# Nanobody substitutions against the small subunit of phosphomevalonate dehydratase

The target, an archaeal phosphomevalonate dehydratase small subunit (possibly one domain of it): MKGRMINQGKVRAEAIVSREPLGFYGGVNAKTGIVIEKGHELEGKCVTGKVLVFPCGKGSTVGSYVIYGLAKNGVGPAAIINRETETIVATGVILADVPCVDGINIDVINTGDMLEIDAQAGRVDKIKTCILTRRVEQSSSQH

The starting binder, a nanobody (VHH): DVQLQASGGGSVQAGGSLRLSCVASQNVFSFILMGWYRQVPGSQRERVALILDDNTFYAGSVEGRFTISRDNAKNSIYLQMNNLKPEDSAVYYCRALNGGSYWGQGTQVTVSS

The predicted pose of the binder on its target:
Amino acid sequence: MKGRMINQGKVRAEAIVSREPLGFYGGVNAKTGIVIEKGHELEGKCVTGKVLVFPCGKGSTVGSYVIYGLAKNGVGPAAIINRETETIVATGVILADVPCVDGINIDVINTGDMLEIDAQAGRVDKIKTCILTRRVEQSSSQH
Amino acid sequence: DVQLQASGGGSVQAGGSLRLSCVASQNVFSFILMGWYRQVPGSQRERVALILDDNTFYAGSVEGRFTISRDNAKNSIYLQMNNLKPEDSAVYYCRALNGGSYWGQGTQVTVSS
């Protein structure tokens, strides 16, 4: 997949996907990396070390500092992928030095997908997870 | 349309100082984020110093030696670089963000042993 570089970096990590917008101020705990927004589809999930995939940010401009705090506390995402990265998230990932690409069709990305990102090239690729594939094949052999 | 012009690079001996300037085509307080990056040949640009609101942020390798500042009257940001080391040698770029991301042209800094 090809998109726009928001902030450079290369990473390979597992995706965690939200289909709804994500707010950082009041929505993600900067000390734990846990999504705390009541009723959000990722509520209770940890974003630490994941490729965090969501359509766009929402909420307060303080959210840029929450993204920075996540990184400084060592609990932030490994990268951020958006359909459209708005200024709050863009400022946050630049401040935190978190790889970020937007303009991506996130509908084809699912939680648990292994992603390879080259943000300088604007590239986001799904890669095969051989261990998970082998477990699924073994489990489904009775179909 | 935002234009950024960086200047003030040059050659200095280790322990010396330089001041980089970046002039914007519009008021520098109209940007959400501004800062300085540097690049050595064969590497990606790396963050050096950022200014957001009244807060400054520095790479660990330059903290205590470099200072970023703004001057609204001159539509400029600056990077004061003190106690320069050979590893600070790079092309330095300024950046601004206000909806789009804009880059200045580079200015070369060379620090001799």

The site is largely helical, taking in target Y65 and Y68 and the stretch from T87 to L95, with Q8 and D97 in loops. The nanobody meets it with all three CDR loops and part of its framework. Residues are numbered sequentially along each chain, not by an antibody scheme.

All structures and binding effects here are computed, and none has been measured. Each step makes one substitution in the template, meaning the best design so far, and is judged against it.

## CDR2 and CDR3 around target I94 and L95

Step 1. Binder F57, in CDR2, rests against target Y68 and L95. Does F57N weaken or strengthen the predicted association?

Prediction: It weakens it greatly. The variant cannot be placed on the target with confidence, so its contacts are unknown. Losing the ring's nonpolar surface may be more than this template can bear.

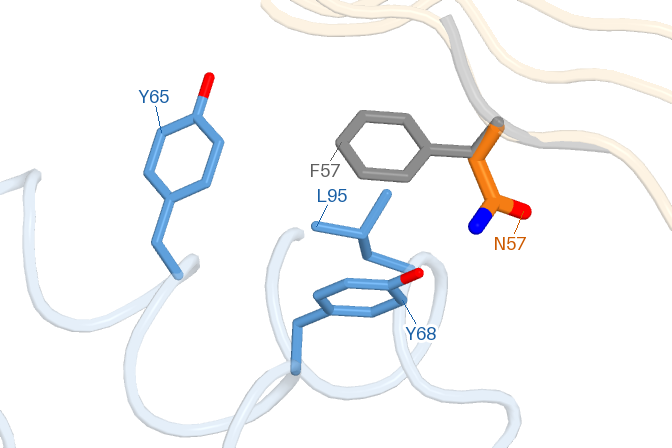
F57N overlaid on the template's pose near target Y65, Y68 and L95, with the old side chain gray, the new one orange and target residues blue. Only one of the repeated predictions is pictured each time, with dashes for its possible hydrogen bonds; the discussion ignores those that don't recur across predictions.

Step 2. Binder R95, in CDR3, hydrogen-bonds to the backbone of target I6 and leans on I94. Is the R95S variant modelled as a poorer binder than the template?

Prediction: No, an equivalent binder, so R95 stays. Serine makes no lasting contact with the target, which suggests that the arginine's contacts add little.

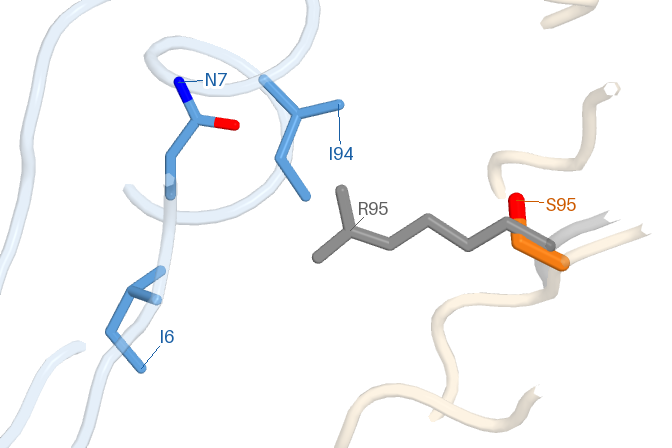
R95S beside target I6, N7 and I94.

Step 3. Binder L97, in CDR3, lies against target A90 and T91. Any computed binding penalty from L97Y?

Prediction: None; it's a bonus, and Y97 joins the template. The tyrosine contacts target A90 and I94, and its broad ring probably covers this helical surface better than leucine does. Binder Q44 also meets target Q8, and binder R95 gains a hydrogen bond to target N7.

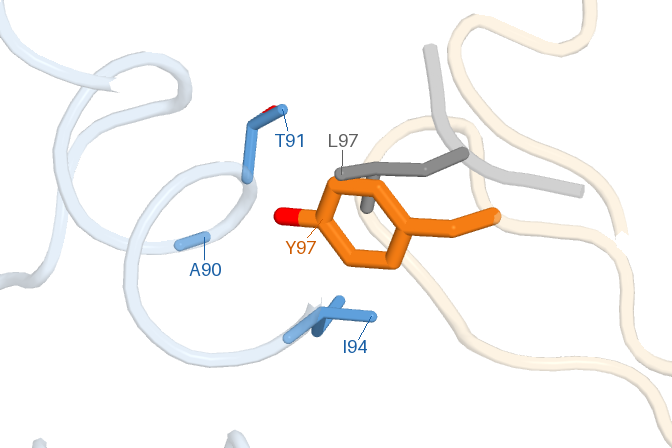
L97Y beside target A90, T91 and I94.

Step 4. Binder F57 now touches target Y65, Y68 and L95. Does F57H weaken or strengthen the modelled association?

Prediction: It weakens it sharply. Histidine only grazes target Y68 and L95, and binder Q44 loses target Q8. A smaller, more polar ring seems unable to reproduce phenylalanine's packing.

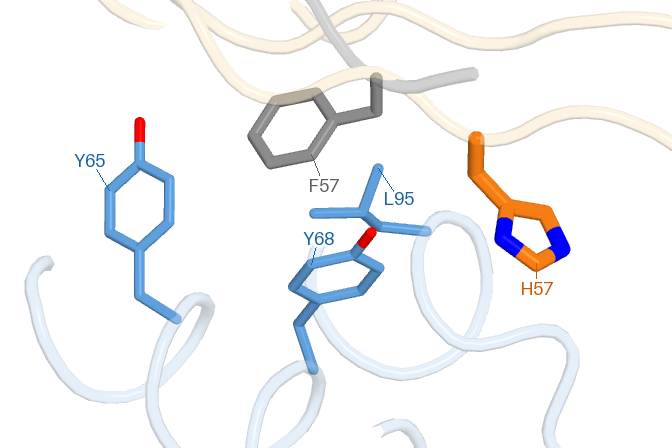
F57H beside target Y65, Y68 and L95.

## CDR1 and CDR2 along the target's helices

Step 5. Binder L33, in CDR1, sits against target I94 and L95. Is the L33T variant expected to be a poorer binder than the template?

Prediction: Yes, a much poorer binder. Threonine scarcely reaches target I94. Binder I32 picks up target T91, while binder Q44 loses target Q8. Threonine is probably too short and polar to cover the hydrophobic pair.

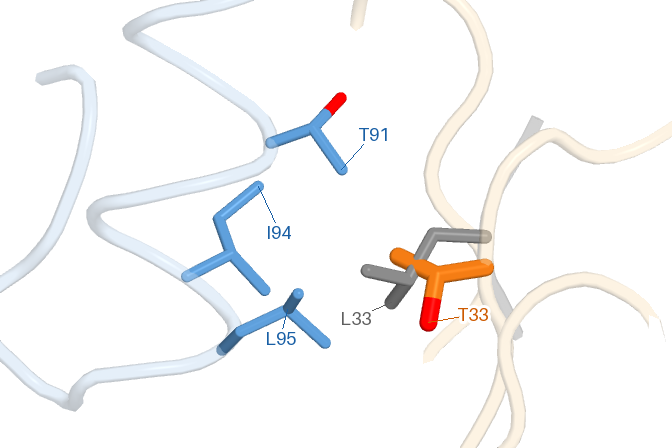
L33T beside target T91, I94 and L95.

Step 6. Binder L50, in CDR2, also presses on target I94 and L95. Any predicted binding penalty from L50Y?

Prediction: Yes, a heavy penalty. Tyrosine touches the same pair. The backbone of binder L52 gains a hydrogen bond to target Y65, and binder R95 loses its bond to target N7. These contacts do not explain the drop, though the ring may be too bulky here.

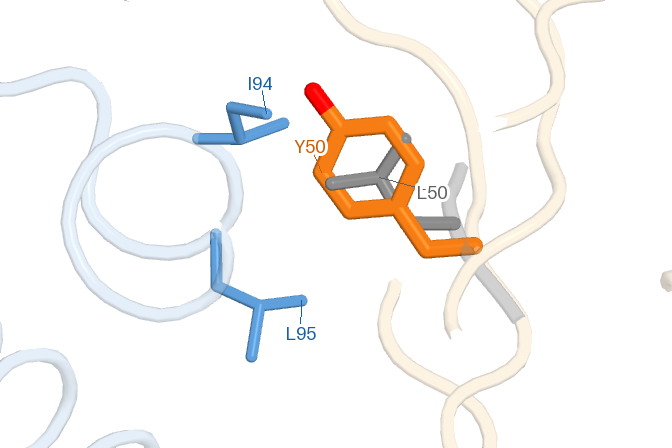
L50Y beside target I94 and L95.

Step 7. Binder N55, in CDR2, hydrogen-bonds to target Y65. Does N55I weaken or strengthen the computed association?

Prediction: It weakens it considerably. Isoleucine only brushes target Y65. Binder L33 and L52 both lose target L95, and binder Q44 loses target Q8, although new contacts form with target T91 and R4. Isoleucine branches next to the backbone, and that shape may give up the hydrogen bond without supplying useful packing.

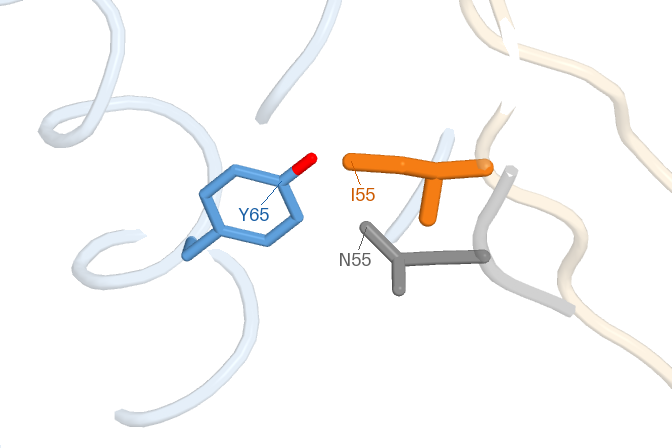
N55I beside target Y65.

Step 8. Binder L33 still covers target I94 and L95. Is the L33N variant modelled as a poorer binder than the template?

Prediction: Yes, far poorer. No reliable binding arrangement emerges. Asparagine is close to leucine in size, so together with L33T this suggests that the position needs hydrophobic character.

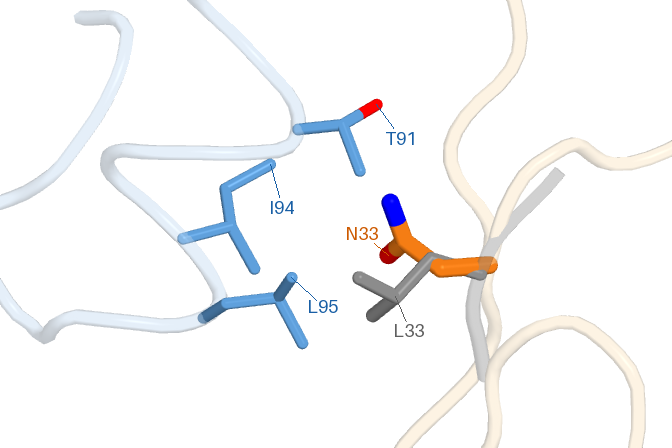
L33N beside target T91, I94 and L95.

## CDR2 between target Y65 and D97

Step 9. Binder F57 contacts target Y65, Y68 and L95 in a template that now carries Y97. Any computed binding penalty from F57N?

Prediction: None; it's a bonus, and N57 is carried forward. Asparagine hydrogen-bonds to the backbone of target L95. Binder R47, in the framework, gives up its own bond to that backbone and forms a salt bridge with target D97. Binder N55 settles against target Y65, while contacts from binder Q44 to target Q8 and binder L52 to target T91 disappear.

The template differs from that of step 1 only by L97Y. Perhaps binder Y97 steadies the complex enough for this polar arrangement to form. A substitution's predicted effect can reverse with its background.

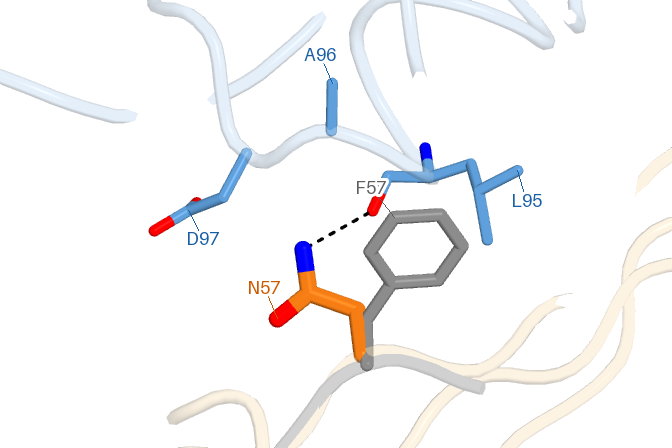
F57N beside target L95, A96 and D97, with the earlier binder overlaid on the new pose.

Step 10. Binder N55 now lies against target Y65 and Y68. Does N55M weaken or strengthen the predicted association?

Prediction: It strengthens it, and M55 enters the template. Methionine keeps both tyrosine contacts and also reaches target L95, plausibly using space that binder F57 once filled. It is more flexible than the isoleucine of step 7, but that variant still had F57, so shape and background cannot be separated.

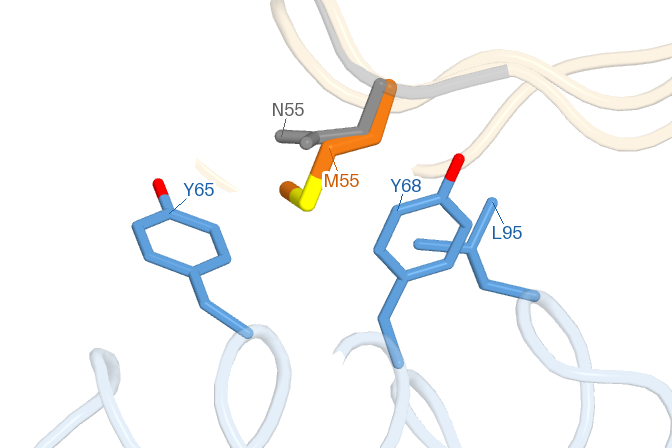
N55M beside target Y65, Y68 and L95.

Step 11. Binder L52, in CDR2, spans target Y65 and L95. Is the L52V variant expected to be a poorer binder than the template?

Prediction: Yes, poorer by a wide margin. Valine makes only glancing contact with target Y65, T91 and L95. Binder L33 loses target L95 and the R47 salt bridge breaks, despite new contacts from binder I32 to target T91 and binder N57 to target Y68. Valine is hydrophobic too, so the likely problem is its shorter reach.

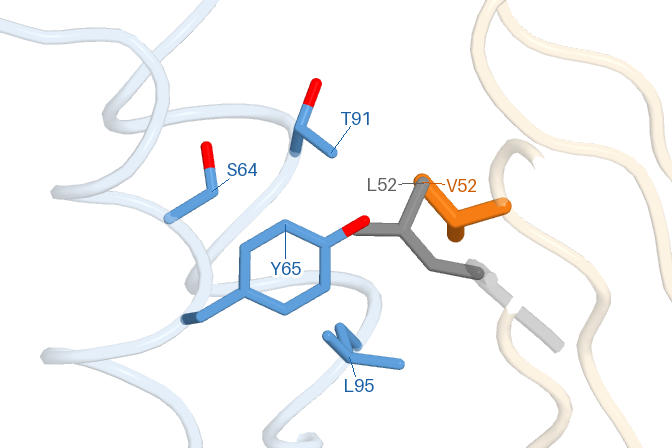
L52V beside target S64, Y65, T91 and L95.

## CDR3 on the helix bearing target A90

Step 12. Binder Y97 covers target A90, T91 and I94. Any modelled binding penalty from Y97L, which restores the starting residue?

Prediction: Yes, a large penalty. Leucine keeps target T91 and I94 but loses A90. This agrees with step 3, and with the idea that binder N57 relies on the tyrosine's broader coverage.

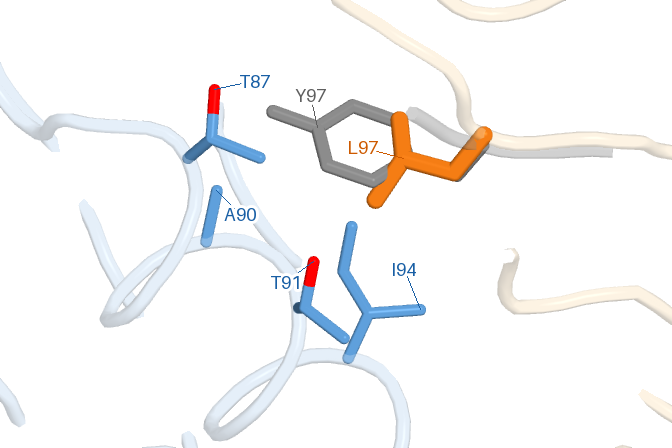
Y97L beside target T87, A90, T91 and I94.

## CDR2 facing target Y65, Y68 and L95

Step 13. Binder L52 remains in contact with target Y65 and L95. Does L52S weaken or strengthen the computed association?

Prediction: It weakens it severely. How the variant would sit on the target is uncertain. Serine is even shorter than valine and also polar, so it probably leaves the space between these target residues unfilled.

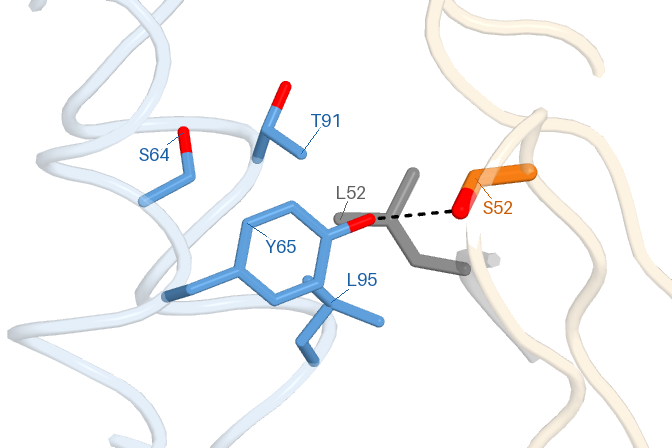
L52S beside target S64, Y65, T91 and L95.

Step 14. Binder M55 nestles against target Y65, Y68 and L95. Is the M55L variant modelled as a poorer binder than the template?

Prediction: No, an equivalent binder, and M55 stays. Leucine touches the same residues. Nonpolar packing seems to matter here more than methionine's sulfur or its extra flexibility.

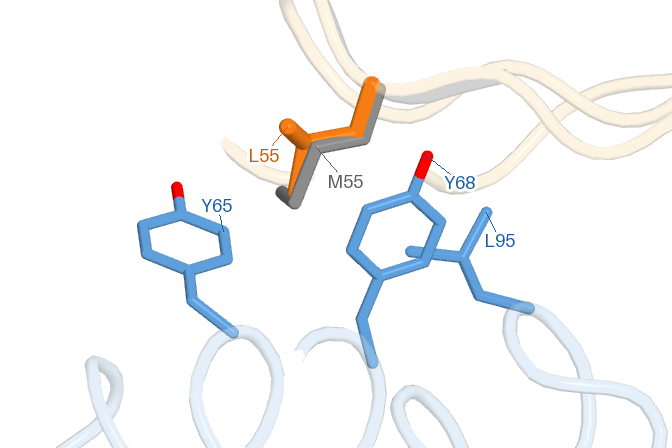
M55L beside target Y65, Y68 and L95.

Step 15. Binder N57 hydrogen-bonds to the backbone of target L95. Any predicted binding penalty from N57K?

Prediction: Yes, a steep penalty. Lysine merely skims target Y68, L95, A96 and D97, forming no salt bridge with the aspartate. Binder L52 and D53 gain packing on target T91 and Y65 respectively, while binder Q44 loses target Q120 and binder R95 loses target I94. Lysine is probably too long to reproduce the backbone bond.

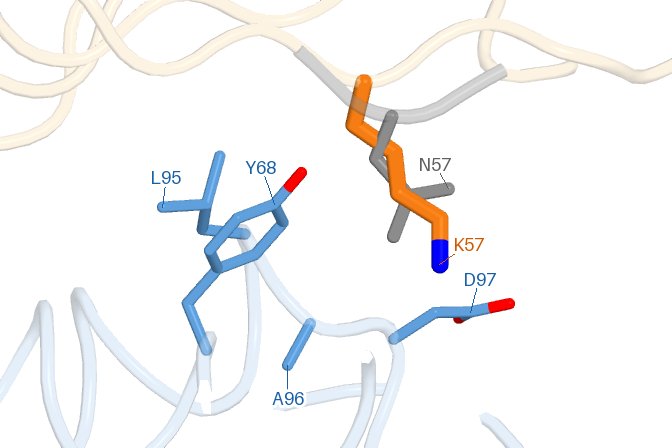
N57K beside target Y68, L95, A96 and D97.

Step 16. Binder D53, in CDR2, hydrogen-bonds to target Y65. Does D53V weaken or strengthen the modelled association?

Prediction: It does neither, so D53 stays. Valine has little contact with target Y65 and cannot make the bond. That bond apparently adds little, perhaps because water competes for it.

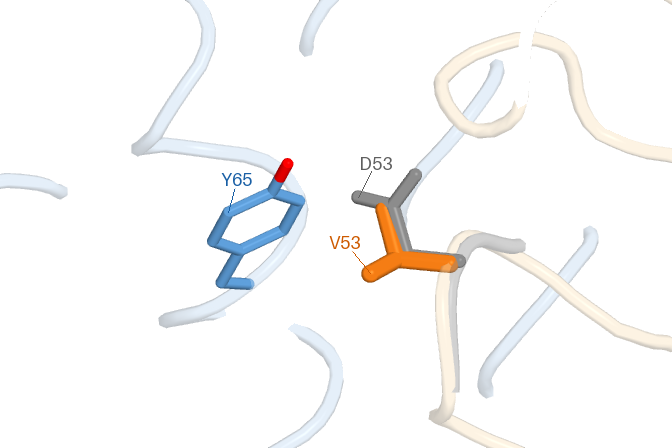
D53V beside target Y65.

## The resulting design and what the target wants

The best design carries L97Y, F57N and N55M. It is predicted to bind far better than the starting nanobody, and its interface is modelled with confidence.

Its sequence: DVQLQASGGGSVQAGGSLRLSCVASQNVFSFILMGWYRQVPGSQRERVALILDDMTNYAGSVEGRFTISRDNAKNSIYLQMNNLKPEDSAVYYCRAYNGGSYWGQGTQVTVSS

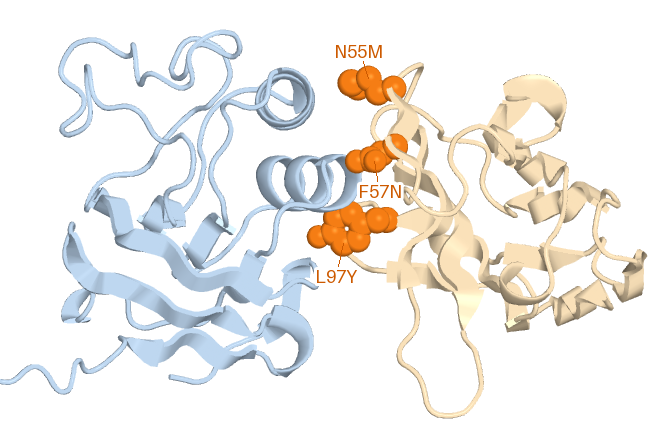
The whole final complex, with the target pale blue, the binder pale orange and the side chains that differ from the start as orange spheres.

The predictions favor close hydrophobic packing around target I94 and L95, extending to Y65 and Y68 and to A90 and T91. Binder L33, L50 and L52 appear to carry this core, and leucine is the best residue tried at each. Tyrosine is preferred to leucine at binder position 97. With Y97 and N57 in place, methionine or leucine suits binder position 55.

At binder position 57, the predictions favor asparagine bonded to the target L95 backbone, but only with binder Y97 present. That arrangement comes with a salt bridge from binder R47 to target D97, whose own contribution is untested. Binder D53 and R95 look more tolerant, each accepting the one substitution tried.

The predictions argue against shorter or polar side chains at binder positions 33 and 52, tyrosine at 50, histidine or lysine at 57, and isoleucine at 55, at least alongside F57.